Target, a MerR-family transcriptional regulator from Actinomycetes: MDYLTISSVAKQTGLSPDTLRWYEREGVLPPTQRTSSGQRVYDEKTIKLVTLVARLRRTGMPVAQTRKFLNLFAEGAASHGQRMALLEEHKQRVQNQIDQLQDDLGAIQAKIDHYAELIEQGLDCNNQLIIDETILEQQRKLS

Starting design, a 65-residue minibinder: GDDDGGEDEAASLFHIGFRVFLARERAAAGIDDDDDDDFFYDRMHDEFRRIAAEDPDEFMSYVRQ

Folding the sequences together gives this model.
Amino acid sequence: MDYLTISSVAKQTGLSPDTLRWYEREGVLPPTQRTSSGQRVYDEKTIKLVTLVARLRRTGMPVAQTRKFLNLFAEGAASHGQRMALLEEHKQRVQNQIDQLQDDLGAIQAKIDHYAELIEQGLDCNNQLIIDETILEQQRKLS
Amino acid sequence: GDDDGGEDEAASLFHIGFRVFLARERAAAGIDDDDDDDFFYDRMHDEFRRIAAEDPDEFMSYVRQ
């Protein structure tokens, strides 16, 4: 059975070692196995669970809800529906965030297109032709 | 997403204070972050939980920046 150290798991998951230690102490992760010197080591099953928890946390699932999801694992198959329902609820929150970001990106693109048109036509912000050659030259600079 | 939910560990007073406490205890013990020990971390967590339960004024001294 392959074991990873806390620093290796931290690198794989994007969490810090102290976040992993904190999560264990707060019941967001199950207790991990320890070496004889007391260092945390992670088996494959635990690494998969840490990876899932990292994804849920990174996408904004609150700690209390993440702990609730983890606690349902102790119920085995009986909690599959509850776990699915929690993930469905979280998925919807993430989708709403994606939709908002997509709307914002569209607005940013529209502004870029507007400036590209003004520059192409040599117009100021009032759609008036720019006569000053210094301003026209400067308008086309991207830095 | 904002991760400032009511029980998010980043926002809890205990977590805020513990990070300060742990950093100070590591400095006092001569431990830098690369040499940190899981045993030391666990002992400091247990100690800070005791402080939070038994000495609210000391606890809040770590929470206040």

The site centers on the target's helical Trp22, with charged Asp18, Arg21 and Arg25 nearby, Arg34 and Arg40 on strands, and Val63 on another helix. The binder's first helix lays Phe14, His15 and Phe18 against the tryptophan. Its second adds Tyr41 and His45 there, and meets the arginines with Asp38, Asp42 and Asp46.

All structures and binding effects here are computed, not measured, and may be mistaken. Each mutant alters the binder and is compared with the reference, the best design so far.

## Mutant 1: R26N, D38Q, H45E

With R26N, D38Q and H45E, the modelled complex seems more loosely bound. No reliable pose emerges, so only the old contacts can guide us. Binder Arg26 pairs with target Asp18, binder Asp38 with target Arg21 and Arg40, and binder His45 rests on target Trp22 and Arg25. Neutral amides cannot form salt bridges, and glutamate lacks histidine's ring, so any of these mutations could be responsible.

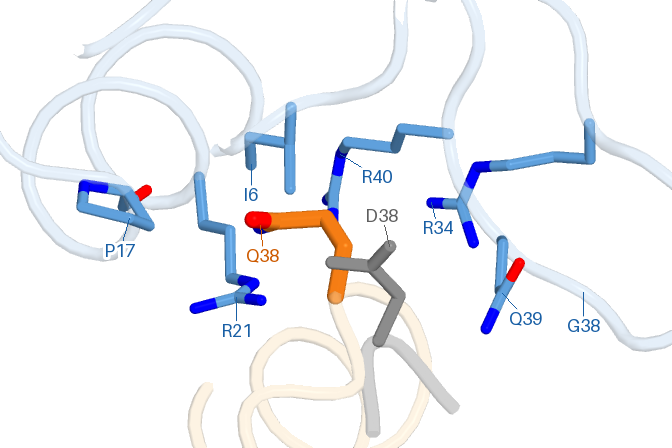
D38Q overlaid on the reference pose near target Arg21, Arg34 and Arg40, with the old side chain gray, the new one orange and target residues blue. Here and below, any dashes link polar atoms that lie close in one sampled model; the text counts only contacts that most of the models share.

## Mutant 2: A11F, H15Q, Y41F

The combination A11F, H15Q and Y41F is a predicted improvement on the reference, and replaces it. In helix 1, Ala11 has no steady contact, whereas Phe11 reaches target Trp22, Tyr23, Glu26, Val28 and Val63. Burying a ring in this largely nonpolar patch is a plausible source of the gain. Binder Gln15 stays on target Trp22. Binder Phe41 gives up tyrosine's hydrogen bond to that residue's backbone but adds packing on target Trp22 and Arg25.

The pose also shifts: binder Glu7 now pairs with target Arg67, and binder Asp8 hydrogen-bonds to the backbone of target Val63.

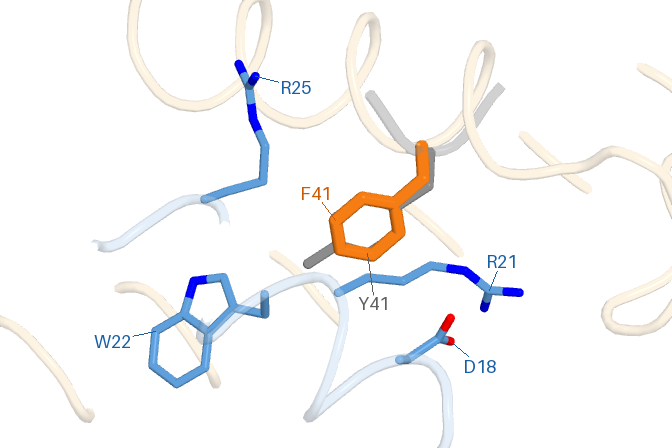
Y41F beside target Asp18, Arg21, Trp22 and Arg25.

## Mutant 3: R19M, D36M, F39V

Looking at R19M, D36M and F39V, the computed verdict is favorable, and all three carry forward. Binder Arg19 only grazes target Thr19, while Met19 settles against target Asp18 and Trp22. A flexible, uncharged chain may suit the tryptophan's edge. In helix 2, Met36 loses aspartate's hydrogen bond to target Gln39, and the smaller Val39 keeps target Gly38 but releases Ser37. The mutations' separate shares are unknown.

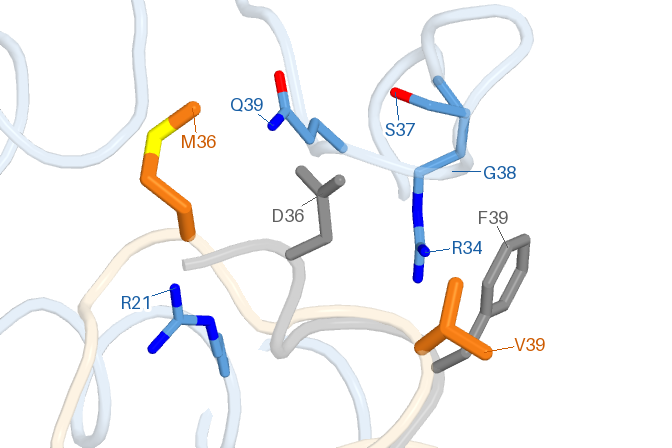
F39V and D36M near target Ser37, Gly38 and Gln39.

## Mutant 4: F14L, D33N, D42Y

Together, F14L, D33N and D42Y severely compromise predicted affinity. Binder Leu14 still touches target Trp22, and loop position 33 has no steady contact either way. The clearest change is in helix 2, where Asp42's salt bridges to target Arg34 and Arg40 become hydrogen bonds from Tyr42. A neutral hydroxyl is probably a poor substitute for a carboxylate between arginines.

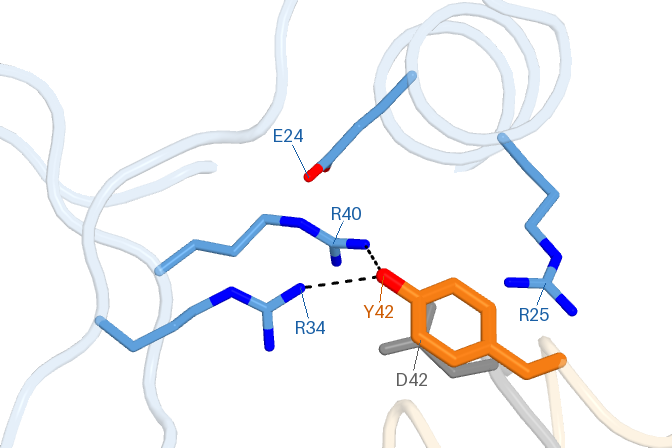
D42Y among target Arg25, Arg34 and Arg40.

## Mutant 5: D2E, D4E, M19L

With D2E, D4E and M19L, the modelled complex seems far more loosely bound. Binder position 2 remains free, and the longer Glu4 even gains a hydrogen bond to target Gln65. But binder Leu19 loses methionine's contact with target Trp22 and only brushes Asp18 and Thr19, perhaps because its branched chain has less reach. Binder Glu7 and Asp8 also lose some packing. These modest changes do not fully explain so large a drop.

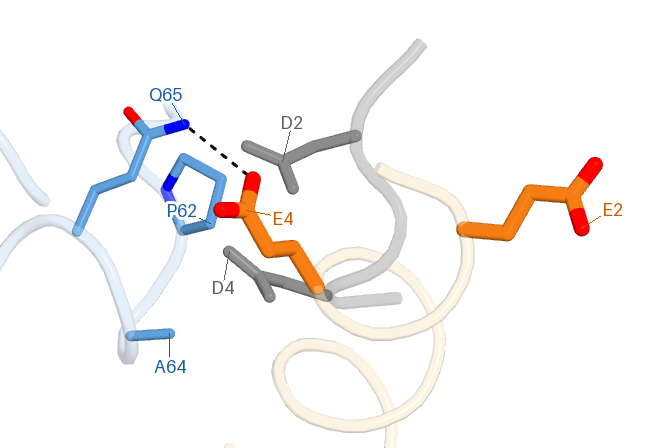
D4E and D2E, shown with target Pro62, Ala64 and Gln65.

## Mutant 6: F14A, D38M, R49D

F14A, D38M and R49D mark a large predicted regression from the reference. The model cannot place this binder with confidence. Ala14 removes a ring from beside target Trp22. Met38 cannot reproduce aspartate's salt bridges to target Arg21 and Arg40, and Asp49 puts an acid where arginine paired with target Glu26. Each is a plausible liability.

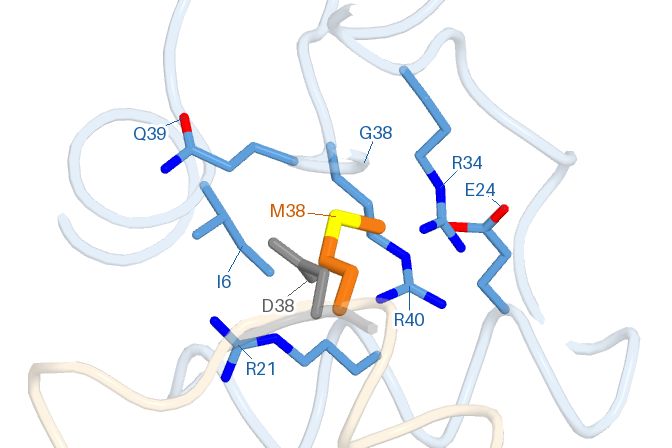
D38M overlaid on the reference pose near target Arg21, Gln39 and Arg40.

## Mutant 7: D8F, M36H, D42W

For D8F, M36H and D42W, the computed verdict is strongly unfavorable. Again the pose is uncertain. In the reference, binder Asp8 pairs with target Arg57 as well as bonding to the Val63 backbone, and binder Asp42 bridges target Arg34 and Arg40. Bulky neutral rings in their place probably matter more than the change to Met36, which hardly meets the target.

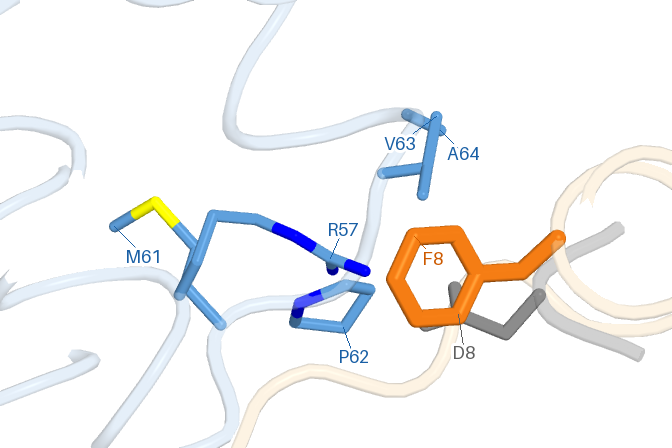
D8F overlaid on the reference pose near target Arg57, Pro62 and Val63.

## Mutant 8: D4L, F18L, F41E

The D4L, F18L and F41E mutations sharply reduce predicted affinity. No dependable pose remains. Binder Asp4 lies peripherally on target Pro62, but the phenylalanines are central: Phe18 covers target Trp22, and Phe41 spans target Asp18, Arg21, Trp22 and Arg25. Leucine offers less surface than a ring, and Glu41 would bring negative charge close to target Asp18.

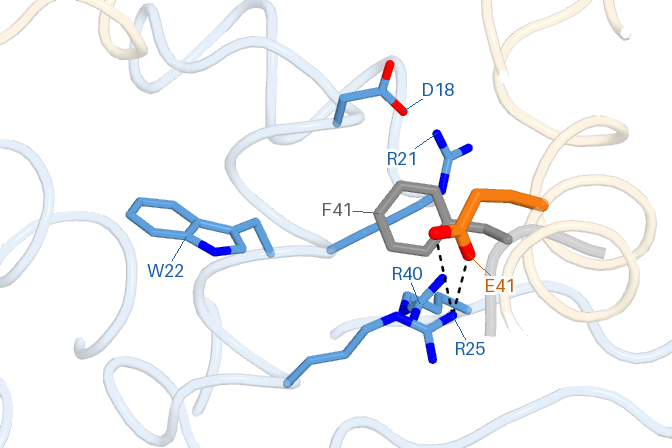
F41E with target Asp18, Arg21, Trp22 and Arg25.

## Mutant 9: D8M, D35N, F41I

With D8M, D35N and F41I, the modelled complex seems much more loosely bound. Its arrangement is unresolved. Binder Asp35 has no steady contact to lose, but Met8 cannot form a salt bridge with target Arg57. Ile41 stays hydrophobic while losing the flat face that lies against target Trp22 and its neighbors. Shape may matter there, although the loss of Asp8 clouds that inference.

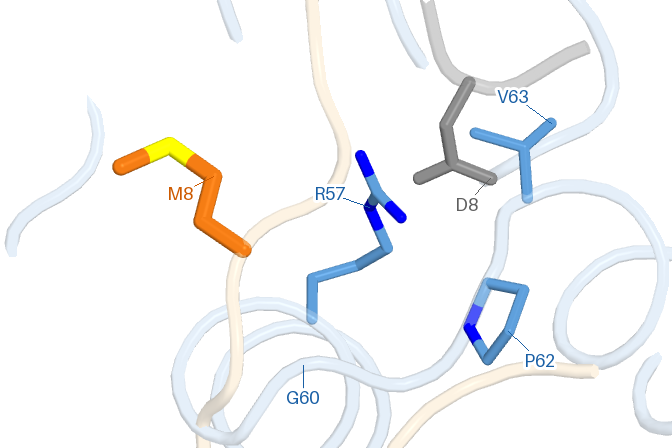
D8M overlaid on the reference pose near target Arg57, Pro62 and Val63.

## Mutant 10: E7K, M19Y, R26A

Against the reference, E7K, M19Y and R26A amount to a steep predicted regression. All lie in helix 1. Lys7 reverses the charge that paired with target Arg67 and loses steady contact. Tyr19 keeps target Trp22 but not Asp18, and Ala26 abandons the salt bridge to that same aspartate. The lost charge pairs likely outweigh any relief from removing binder Arg26 from the vicinity of target Arg21.

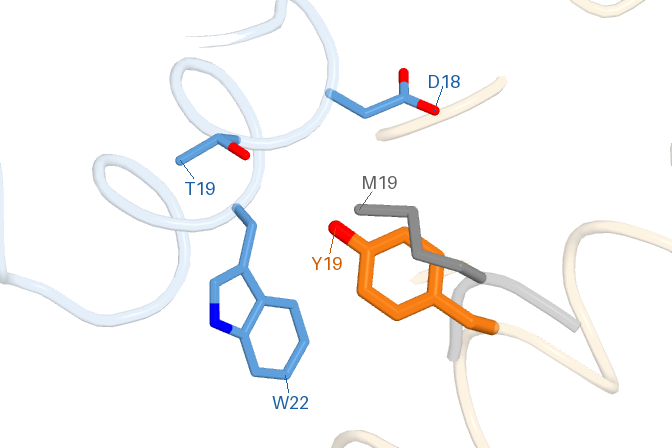
M19Y beside target Asp18, Thr19 and Trp22.

## Mutant 11: D8F, D35N

Looking at D8F and D35N, the computed verdict is heavily unfavorable. This time there is a pose to read. Binder Phe8 holds none of aspartate's contacts with target Arg57, Pro62 and Val63, while Asn35 gains a backbone hydrogen bond to target Gln39. Binder Glu7 also lets go of target Arg67, and binder Phe11 of target Tyr23. This suggests that Asp8 anchors the start of helix 1.

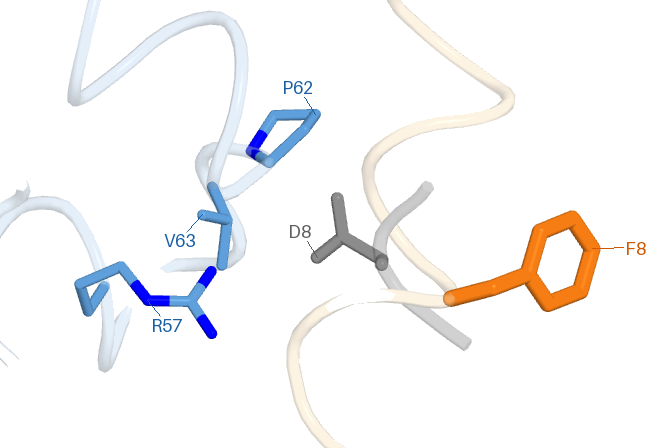
D8F with target Arg57, Pro62 and Val63.

## Mutant 12: F14L, M36Q

The F14L and M36Q mutations boost predicted affinity, giving a new reference. Binder Leu14 packs on target Trp22 just as phenylalanine did, and Gln36 gives up methionine's faint contacts. The contacts do not explain the gain, though a polar residue may suit a position that hardly engages the target. F14L also appears in mutant 4, so suspicion there falls more firmly on D42Y.

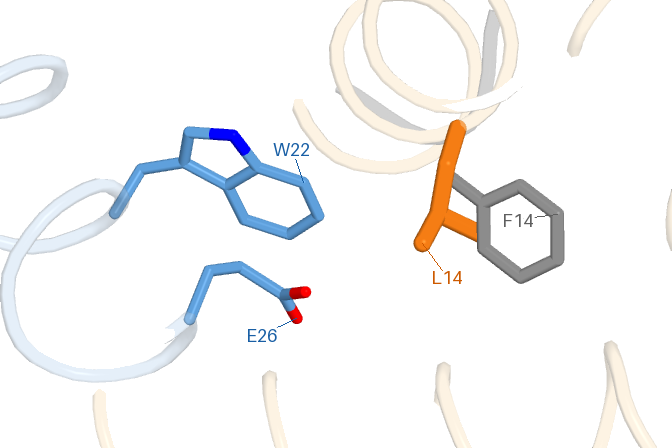
F14L beside target Trp22 and Glu26.

## Mutant 13: L14D, D46H, R49T

With L14D, D46H and R49T, the modelled complex seems less tightly bound. Binder Asp14 still touches target Trp22, but presents a charge to its nonpolar ring. In helix 2, His46 loses the salt bridge to target Arg25, and Thr49 the one to target Glu26. Binder Asp42 and His45 also loosen their hold on target Arg25, so the cost may be spread across both helices.

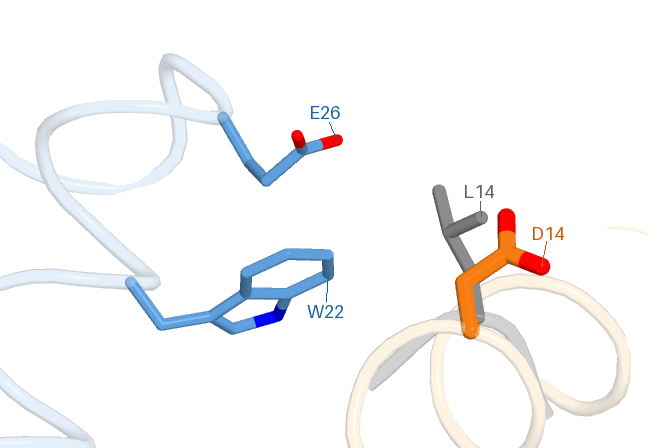
L14D beside target Trp22 and Glu26.

## Mutant 14: L14F, H45W

The pair L14F and H45W is a predicted step back from the reference. Binder Phe14 returns to target Trp22. Binder Trp45 adds packing on target Glu26 and keeps a hydrogen bond to it, but loses histidine's bond to target Arg25, with which binder Phe41 also loses touch. The larger ring may crowd this spot, or undoing F14L may itself be the cost.

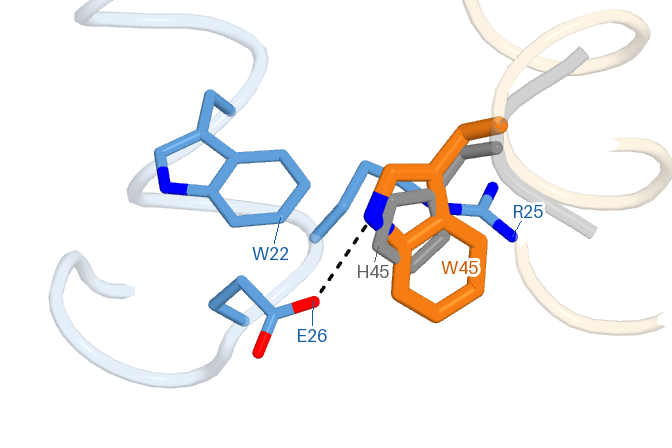
H45W against target Trp22, Arg25 and Glu26.

## Mutant 15: D4L, D37N, V39L

For D4L, D37N and V39L, the computed verdict is neutral, and the reference stays. Binder Leu4 keeps target Pro62 but loses a hydrogen bond to Gln65. Binder Asn37 removes a like charge near target Asp18, and binder Leu39 still rests on target Gly38. These positions seem tolerant, unless small effects cancel. This points toward F18L or F41E as the trouble in mutant 8.

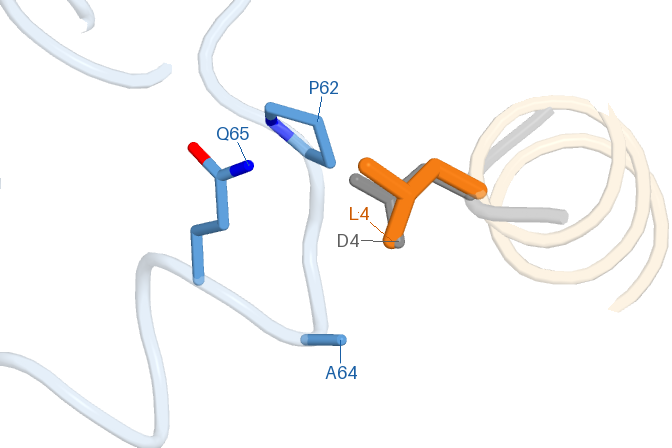
D4L near target Pro62, Ala64 and Gln65.

## Mutant 16: E7L, D38V

The E7L and D38V mutations greatly weaken predicted affinity. No convincing pose is found. Hydrophobic side chains replace binder Glu7, the partner of target Arg67, and binder Asp38, which pairs with target Arg21 and Arg40 and hydrogen-bonds to the latter's backbone. Every mutant replacing Asp38 lacks a reliable pose, though none changes it alone.

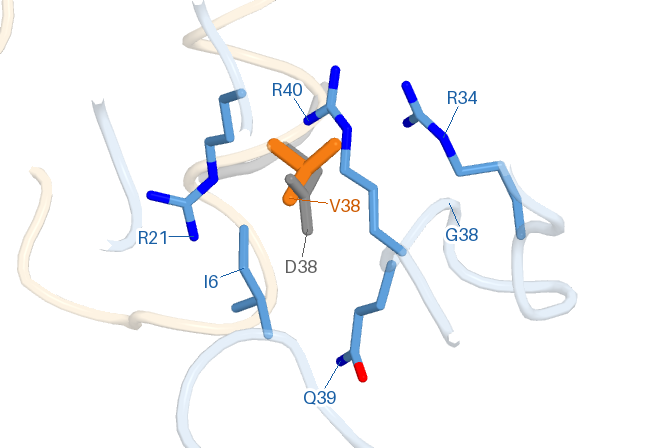
D38V overlaid on the reference pose near target Arg21, Gln39 and Arg40.

## What the target wants

The best design is mutant 12: GDDDGGEDEAFSLLQIGFMVFLARERAAAGIDDDDQDDVFFDRMHDEFRRIAAEDPDEFMSYVRQ

It carries A11F, F14L, H15Q, R19M, D36Q, F39V and Y41F. It is predicted to bind far better than the start, with a confidently modelled interface.

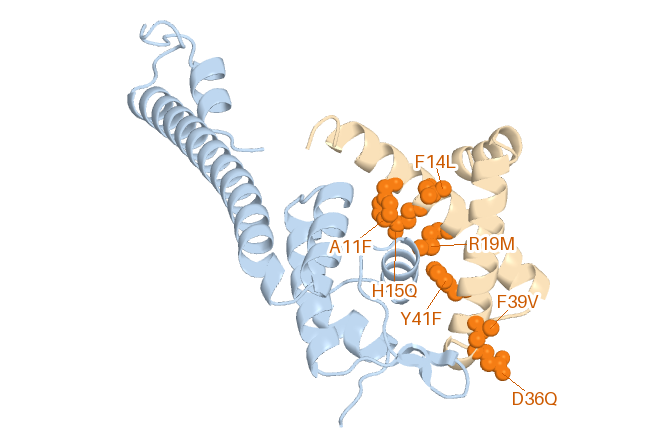
The whole final complex, with the target pale blue, the binder pale orange and side chains that differ from the start as orange spheres.

Because mutations arrive in groups, each position's preference is an inference. The predictions favor a mostly nonpolar collar around target Trp22: aromatic rings at binder positions 11, 18 and 41, leucine at 14 and flexible methionine at 19, with Gln15 alongside. At the collar's edge, binder His45 both packs and hydrogen-bonds, reaching target Arg25 and Glu26.

Around this core, they favor matching charges. Binder Glu7 and Asp8 meet target Arg67 and Arg57, while binder Asp38, Asp42 and Asp46 meet target Arg21, Arg25, Arg34 and Arg40. Binder Arg26 and Arg49 answer target Asp18 and Glu26. Binder positions 4, 36, 37 and 39 appear to allow more freedom.

The predictions discourage neutralizing or reversing those paired charges, especially at binder positions 8, 38 and 42, placing acids in the collar, and shrinking the rings at 18 and 41. Hydrophobic bulk appears useful where it meets a nonpolar patch, as at position 11, and costly where it displaces an arginine's acidic partner.